Mutating a minibinder against a bacterial universal stress protein

A phenylalanine on a short helix, flanked by proline, valine and isoleucine, marks the binding site on this universal stress protein from Sulfitobacter sp. SK012. The binder is a helical protein of 72 residues. All structures and binding effects described here come from computation, not experiment.

Target sequence: MYENILVPVLVDNEHDTHASLQAAKTLASDRAKFTIVHVMEPIPSFVLAEIPADALNRTHTEIEDAMSRMAQSLEDCETKLISGHAGRAIVDYAHDNGVDCIVVASHSPRVSDFILGSTAAWVVRNANCSVHVVR

Starting binder: DEIEKYIKEAIKLMSKDDIHELLIFYQRGATIFDDIDTEDIFATAFIKILKKNPKNKELRRLKKLLKAYLAQ

In silico complex, binder last:
């Protein structure tokens, strides 16, 4: 049973998010804390130059709102929006914040392939805590 | 770089709603596939977001060019 559980999420993938949150609840001790995190990947400069500022602001707001809705399903849950490359940022956050379990979705990239996504693979290789991969 | 040019041209022709959907797709794709070229993620996103036959002729042309790029 774990007491400090990190759940990296994707804002437009309700099925995988639901599965991860359910797994986190199952793995949790009675007094566990949950952190839902989304990693904001940097937008390349050639794309950023073409994007209207209000589209960027809308996207950021919608991600935050989605994370707040996800947090409502858990009793002791906070949300964090962090920046960087996903696997590295997740592992660094977990290490810096005493996370004892990371629950990641596998996000198989192809229907015909059973391949762990690069973020989940990075987290499995580099985490100092338990990692639970949800299929 | 030709692929960057096509992506920039496509963004200029897209609605704000489509641009928002593109940015959400990018955040999801970059999170899942940390080792994939960002140009490939955006090309894939444009193809998925743009309808099979968009009304705008230039968007149809750009969709075909982006598909050809990804097939290489």
């Amino acid at each position: 049973m774990y007491e400090n559980i990190l759940v990296p999420v994707l804002v437009d993938n309700e099925h995988d998010t639901h599965a991860s949150l359910q797994a986190a609840k199952t793995l949790a001790s009675d007094r566990a804390k949950f952190t839902i995190v989304h990693v904001m990947e940097p937008i390349p400069s050639f794309v950023l130059a073409e994007i209207p500022a209000d589209a960027l602001n809308r996207t950021h707001t919608e991600i935050e709102d989605a994370m707040s809705r996800m947090a409502q399903s858990l009793e002791d849950c906070e949300t964090k929006l962090i920046s960087g490359h996903a696997g590295r940022a997740i592992v660094d956050y977990a290490h810096d914040n005493g996370v004892d379990c990371i629950v990641v979705a596998s996000h198989s990239p192809r229907v015909s392939d059973f391949i762990l996504g690069s973020t989940a693979a990075w987290v499995v290789r580099n985490a100092n805590c338990s990692v639970h991969v949800v299929r | 770089d030709e692929i960057e040019k096509y992506i920039k041209e496509a963004i200029k022709l897209m609605s704000k709603d489509d641009i928002h959907e593109l940015l959400i797709f990018y955040q999801r794709g970059a999170t899942i596939f940390d080792d994939i070229d960002t140009e490939d993620i955006f090309a894939t996103a444009f193809i998925k977001i743009l309808k099979k036959n968009p009304k705008n002729k230039e968007l149809r042309r750009l969709k075909k060019l982006l598909k050809a790029y990804l097939a290489q």

Each candidate is made from the baseline, the best design so far, and compared with it. Mutated residues belong to the binder, and the partners they touch belong to the target.

Is binding unaffected by Glu4 to Lys, Ala30 to Met, Ile32 to Glu and Asp35 to Glu? The old residues touch target Phe46, Glu41, Leu10 and Ser118, respectively, and Ile32 also hydrogen-bonds to Ser118. Yes, predicted binding is essentially unaffected. The first three keep their packing partners, which may offset the loss of the Ser118 contacts.

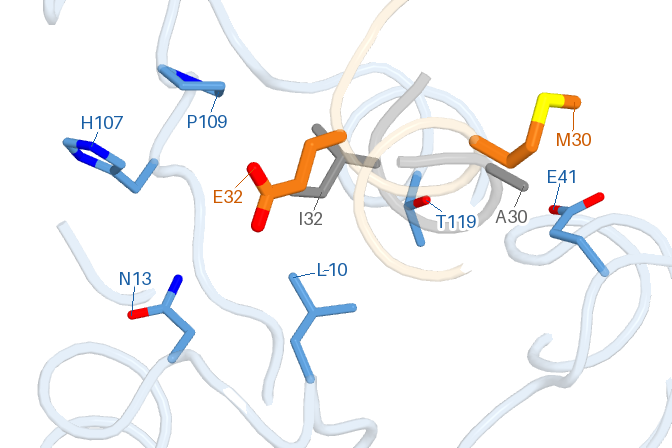
Ile32 to Glu and Ala30 to Met near Leu10 and Glu41, with old side chains gray, new ones orange and target residues blue. Throughout, dashed lines are the polar contacts of just the one model drawn; the text counts only contacts that most of the models share.

Do Lys8 to Arg, Tyr26 to Leu, Ala30 to Leu and Phe33 to Val strengthen or weaken the complex? Lys8 meets target Phe46 and Glu50, Ala30 meets Glu41, and Phe33 meets Pro109. Tyr26 lies along Glu41 to Pro44, hydrogen-bonding to the Pro42 backbone. They weaken it in the prediction. The binder shifts, Leu30 moves to Ile115, and Leu26 only grazes Glu41, probably lacking tyrosine's reach and hydroxyl.

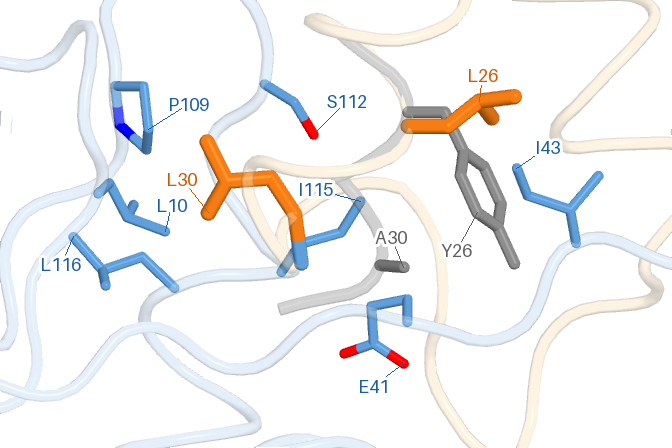
Tyr26 to Leu and Ala30 to Leu near target Glu41, Ile43 and Ile115.

Do Glu4 to Lys, His20 to Ile, Leu23 to Ile and Ile32 to Glu make a better binder? Glu4 touches target Phe46, His20 hydrogen-bonds to Thr59 and Glu62, Leu23 covers Ile51, Leu56 and Thr59, and Ile32 meets Leu10 and Ser118. Yes, this candidate is predicted to bind better, and all four mutations enter the baseline. Ile20 rests on Ala55, Arg58 and Thr59, Ile23 keeps Ile51 and Thr59, and Glu32 adds His107. Lys4 and Glu32 appeared earlier without a gain, so nonpolar packing by the isoleucines is the likelier cause.

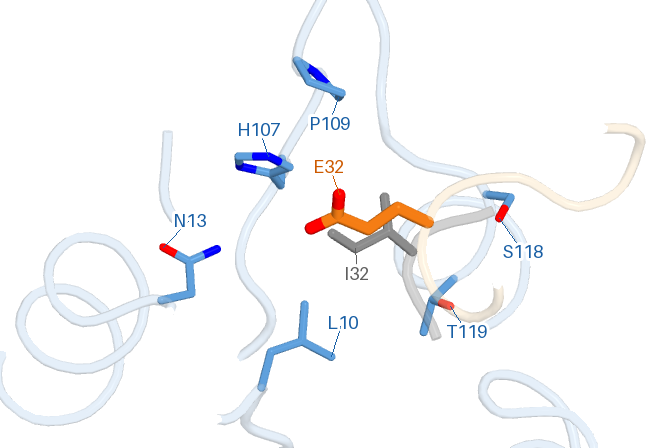
Ile32 to Glu near target Leu10, His107 and Ser118.

Would Gln27 to Glu, Glu32 to Asp, Glu39 to Asp and Phe42 to Val strengthen the grip? Gln27 hydrogen-bonds to the target's Glu41 backbone and Glu32 to Ser118, while Glu39 brushes Phe46 and Phe42 covers Pro44 and Val47. No, the predicted grip is far weaker. Val42 keeps its partners, but Glu27 and Asp32 lose those bonds. Unlike glutamine, a charged glutamate side chain cannot donate a hydrogen bond, which may contribute.

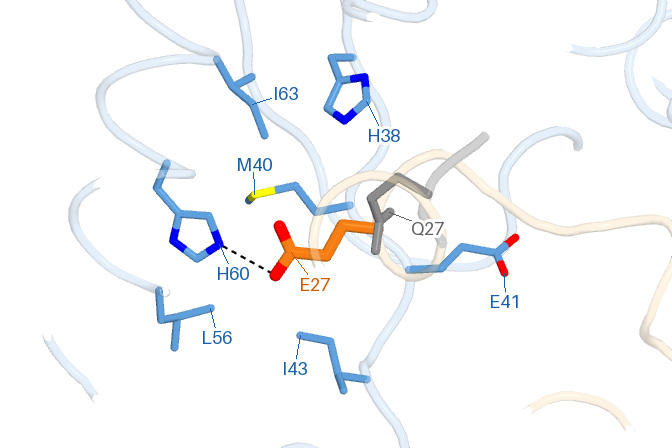
Gln27 to Glu near target Met40 and Glu41.

How does a candidate with Ile24 to Leu and Thr31 to Ala compare? Ile24 skims target Val11, Asp12, Thr59 and Glu62, while Thr31 touches Leu10 and bonds through backbone to Ser118 and Thr119. It is predicted to bind much as the baseline does. Leu24 settles on Thr59 and Ile63, and Ala31 still bonds to Thr119, apparently needing no hydroxyl for that.

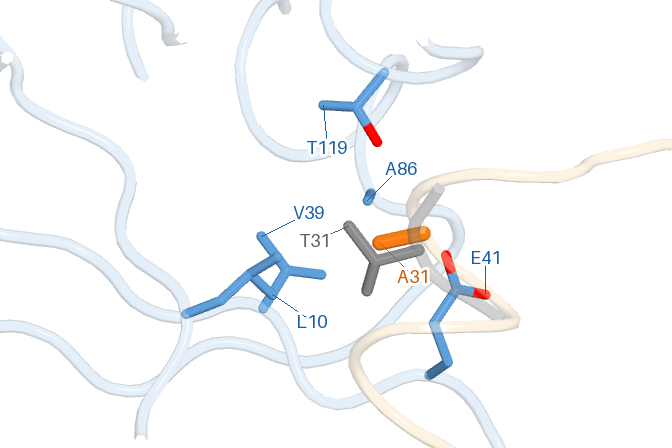
Thr31 to Ala near target Leu10 and Thr119.

Is binding unaffected by Lys8 to Tyr and Phe33 to Tyr? Lys8 lies against target Phe46 and Glu50, and Phe33 grazes Ser118. No, predicted binding drops. Tyr8 hydrogen-bonds to Glu50 but leaves Phe46, possibly a poor trade, while Tyr33 stays peripheral.

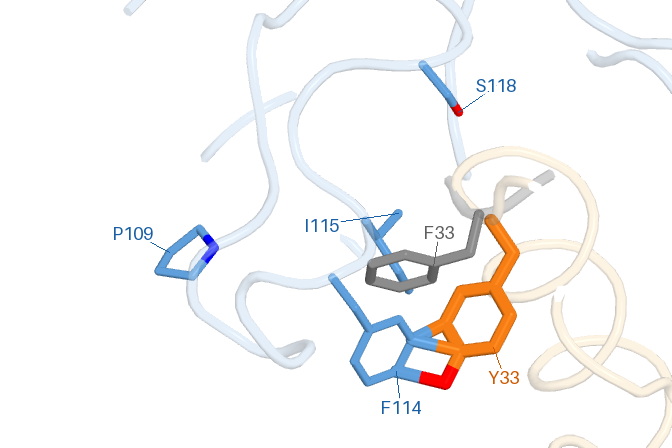
Phe33 to Tyr near target Pro109 and Ser118.

Do Lys16 to Glu and Tyr26 to Gln strengthen or weaken the complex? Lys16 forms a salt bridge with target Asp54, and Tyr26 bonds to Pro42 and covers Pro44. The modelled complex is weaker. Glu16 sits near the like-charged Asp54 but pairs with Arg58. Gln26 makes only glancing contact, again suggesting that the ring matters.

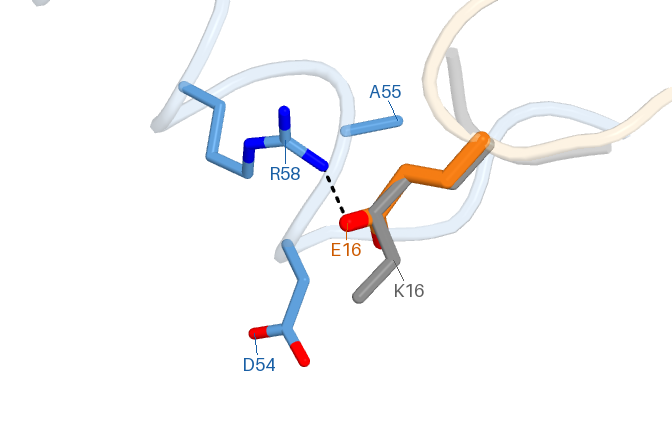
Lys16 to Glu near target Asp54 and Arg58.

Do Asp17 to Arg, Ile20 to Tyr, Gln27 to Met and Phe33 to Thr make a better binder? Asp17 pairs with target Arg58, Ile20 covers Ala55, Arg58 and Thr59, Gln27 bonds to Glu41, and Phe33 grazes Ser118. No, it is predicted to be poorer. Arg17 pairs with Glu62 but approaches the positive Arg58, Tyr20 moves toward Glu62, and Met27 loses the hydrogen bond. Thr33 bonds to Ser118 as binder Glu32 lets go. Any of these could contribute.

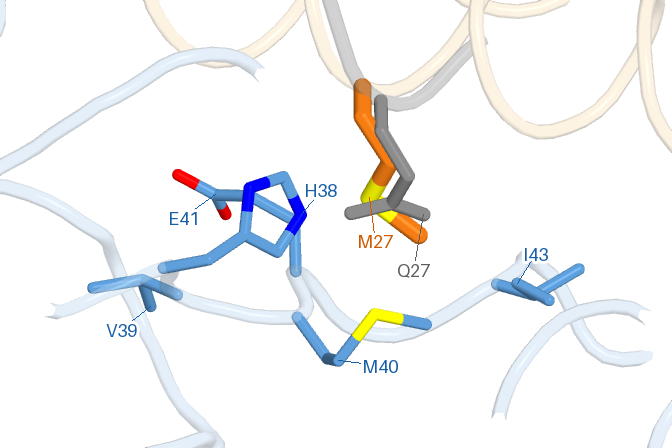
Gln27 to Met near target Met40, Glu41 and Ile43.

Would Lys4 to Gln and Asp34 to Gly strengthen the grip? Lys4 touches target Phe46, and Asp34 hydrogen-bonds to Ser118. No, predicted binding stays roughly level. Gln4 still meets Phe46 and Gly34 makes a backbone bond to Ser118, so neither old side chain seems essential.

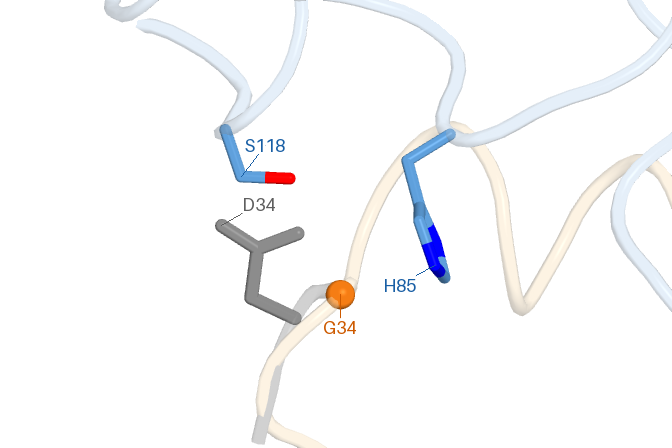
Asp34 to Gly near target His85 and Ser118.

How does a candidate with Lys8 to Ile and Lys16 to Glu compare? Lys8 touches target Phe46 and Glu50, and Lys16 pairs with Asp54. Its predicted binding matches the baseline's. Ile8 keeps both partners, and Glu16 pairs with Arg58 and bonds to the Ala55 backbone, perhaps balancing repulsion from Asp54.

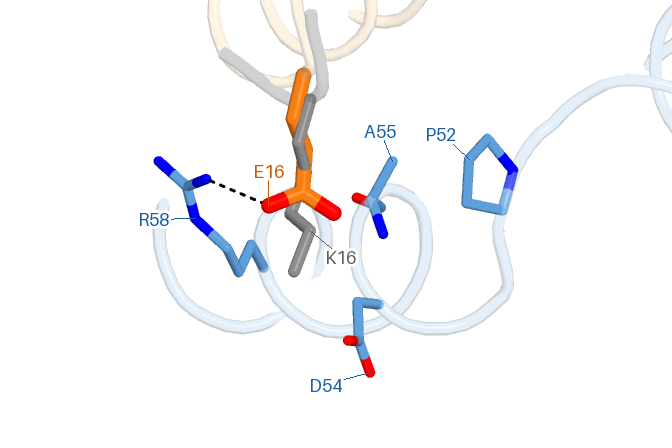
Lys16 to Glu near target Asp54, Ala55 and Arg58.

Is binding unaffected by Ile7 to Tyr, Ile23 to Leu, Phe33 to Tyr and Glu39 to Asp? Ile7 rests on target Phe46 and Ile23 on Ile51 and Thr59, while Phe33 and Glu39 brush Ser118 and Phe46. No, computed binding falls. Tyr7 adds Val47 and Leu23 adds Ile43, but Tyr33 and Asp39 lose touch, and binder Ile20 leaves Thr59. The added bulk may unsettle neighboring contacts.

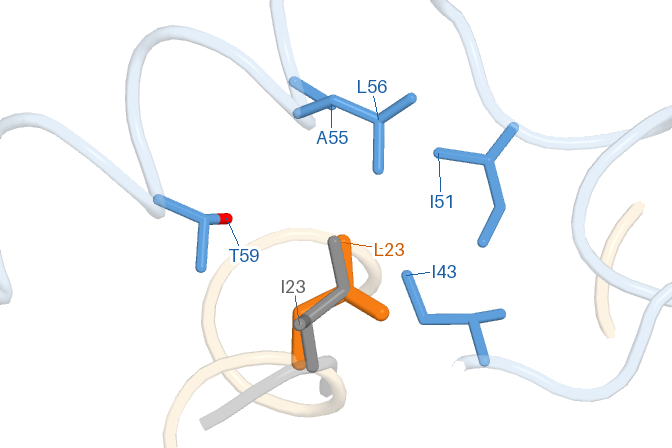
Ile23 to Leu near target Ile43, Ile51 and Thr59.

Do Lys4 to His, Lys12 to Asp, Ala30 to Met and Asp34 to Arg strengthen or weaken the complex? The old residues touch target Phe46, Glu50 (by a salt bridge), Glu41 and Ser118, respectively. They are predicted to weaken it. Arg34 finds Glu41 and His85, but the binder's Asp12 puts negative charge beside Glu50. That repulsion may explain why nearby packing on Phe46 and Val47 thins.

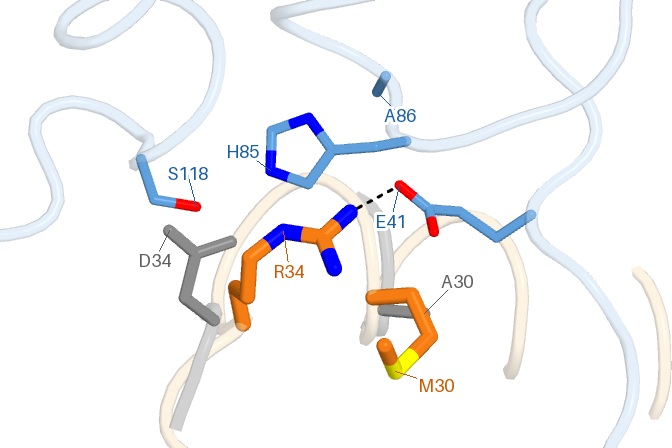
Asp34 to Arg and Ala30 to Met near target Glu41 and His85.

Do Ile20 to Ala and Phe42 to Leu make a better binder? Ile20 covers target Ala55, Arg58 and Thr59, and Phe42 covers Pro44 and Val47. No, the prediction is poorer. Ala20 hardly reaches the target, Leu42 keeps only Val47, and binder Tyr26 loses its Pro42 bond. Smaller side chains probably leave these surfaces underfilled.

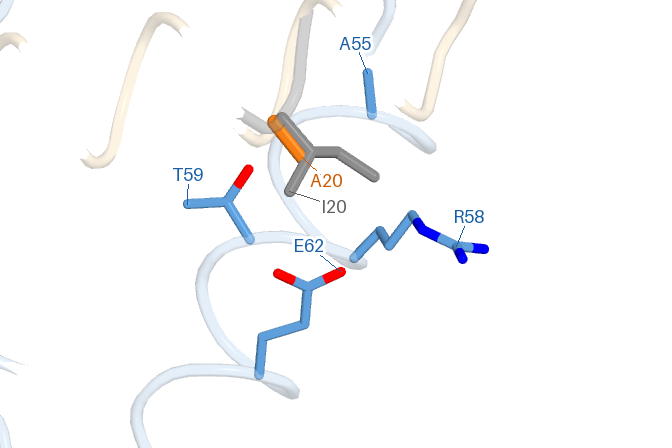
Ile20 to Ala near target Ala55, Arg58 and Thr59.

Would Asp17 to Asn and Ile24 to Thr strengthen the grip? Asp17 pairs with target Arg58, and Ile24 skims Val11, Asp12, Thr59 and Glu62. No, the modelled grip is far weaker. Neutral Asn17 gives up the salt bridge, a plausible cause. Thr24 makes only faint contact, and binder Thr31 slips off Leu10 and Ser118.

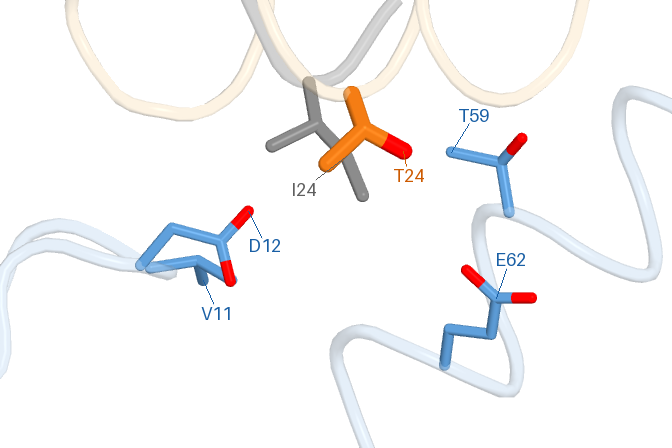
Ile24 to Thr near target Val11, Asp12 and Thr59.

How does a candidate with Lys16 to Glu and Phe25 to Val compare? Lys16 pairs with target Asp54, and Phe25 has no steady partner. It is predicted to bind more tightly, and both mutations join the baseline. Glu16 pairs with Arg58, Val25 grazes Asp12, and binder Gln27 gains His38. Earlier candidates with Glu16 brought no gain, so Val25 may help indirectly, though the contacts do not settle this.

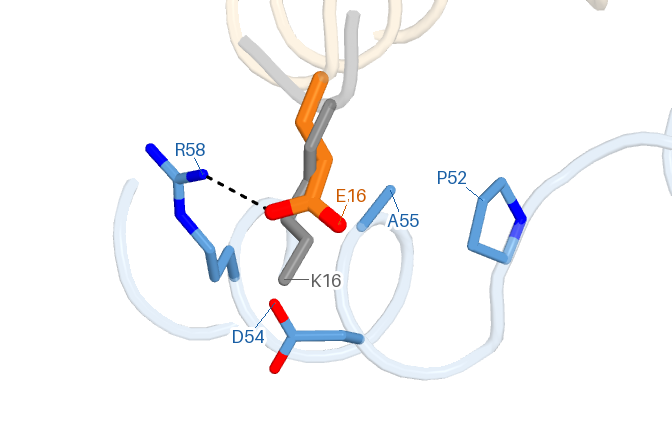
Lys16 to Glu near target Asp54, Ala55 and Arg58.

Is this baseline's binding unaffected by Ile24 to Leu and Thr31 to Ala? Ile24 now rests on target Val11 and Asp12, and Thr31 on Leu10, Ala86 and Thr119. No, this time predicted binding drops. Leu24 trades Asp12 for Thr59 and Ile63, Ala31 keeps only its Thr119 bonds, and binder Gln27 loses His38. The old residues may now have more packing to lose.

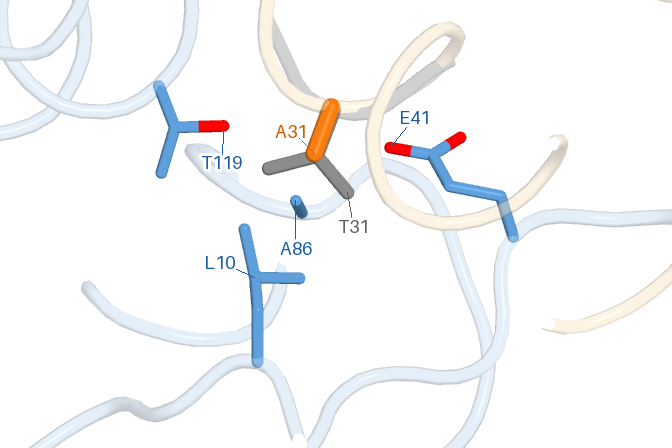
Thr31 to Ala near target Leu10, Ala86 and Thr119.

Do Thr31 to Ala and Phe33 to Tyr strengthen or weaken the complex? Thr31 touches target Leu10, Ala86 and Thr119, and Phe33 grazes Ser118. They do neither in the prediction. Ala31 still bonds to Thr119, and Tyr33 reaches Pro109. Either that contact compensates, or Leu24 was the main liability in the previous candidate.

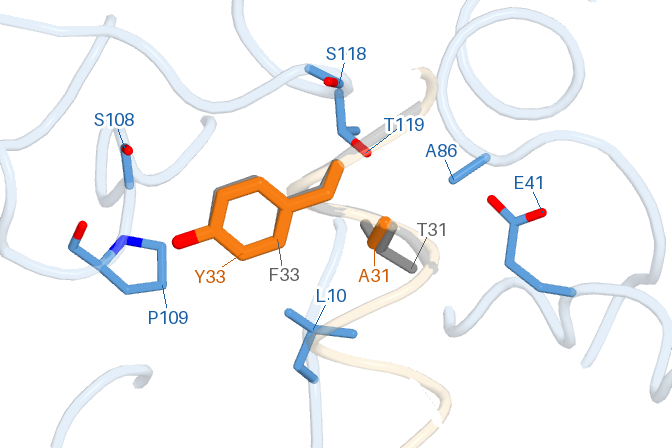
Thr31 to Ala and Phe33 to Tyr near target Pro109 and Thr119.

Do Gln27 to Tyr and Thr31 to His make a better binder? Gln27 touches target His38 and Met40 and bonds to Glu41, while Thr31 meets Leu10, Ala86 and Thr119. No, it is predicted to be poorer. His31 keeps those partners and Tyr27 adds Ile43 and Ile63, but the Glu41 bond disappears. Extra packing seems not to replace it.

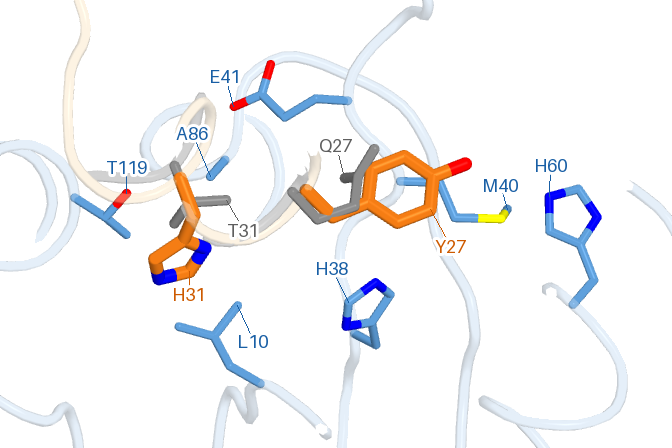
Gln27 to Tyr and Thr31 to His near target Met40, Glu41 and Thr119.

The best design carries Lys4, Glu16, Ile20, Ile23, Val25 and Glu32. It is predicted to bind far better than the starting binder, with a confidently modelled interface.

Final binder: DEIKKYIKEAIKLMSEDDIIELIIVYQRGATEFDDIDTEDIFATAFIKILKKNPKNKELRRLKKLLKAYLAQ

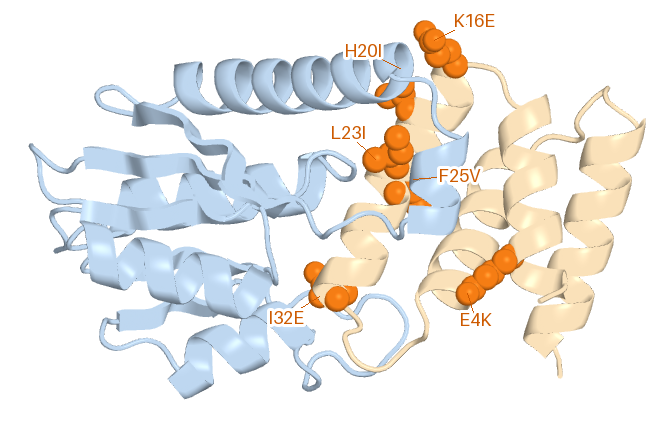
The whole final complex, with the target pale blue, the binder pale orange and the changed side chains as orange spheres.

The predictions favor the following, mostly inferred from mutations made in groups. The target's stretch from Pro44 to Ile51 suits nonpolar cover from binder Ile7, Ile11 and Ile19, with aromatic rings at 26 and 42. Its Ala55 to Thr59 surface suits isoleucines at 20 and 23, and Arg58 suits an acid at 17. Binder Gln27 supplies a hydrogen bond to the Glu41 backbone, Ile24 and Arg28 meet the loop around target Asp12, and positions 31, 32 and 34 hold Ser118 and Thr119 largely through backbone bonds. Position 4 is fairly tolerant. The predictions disfavor replacing Gln27, shrinking the rings at 26 or 42, using alanine or tyrosine at 20, removing the negative charge at 17, and placing an acid at 12 beside target Glu50.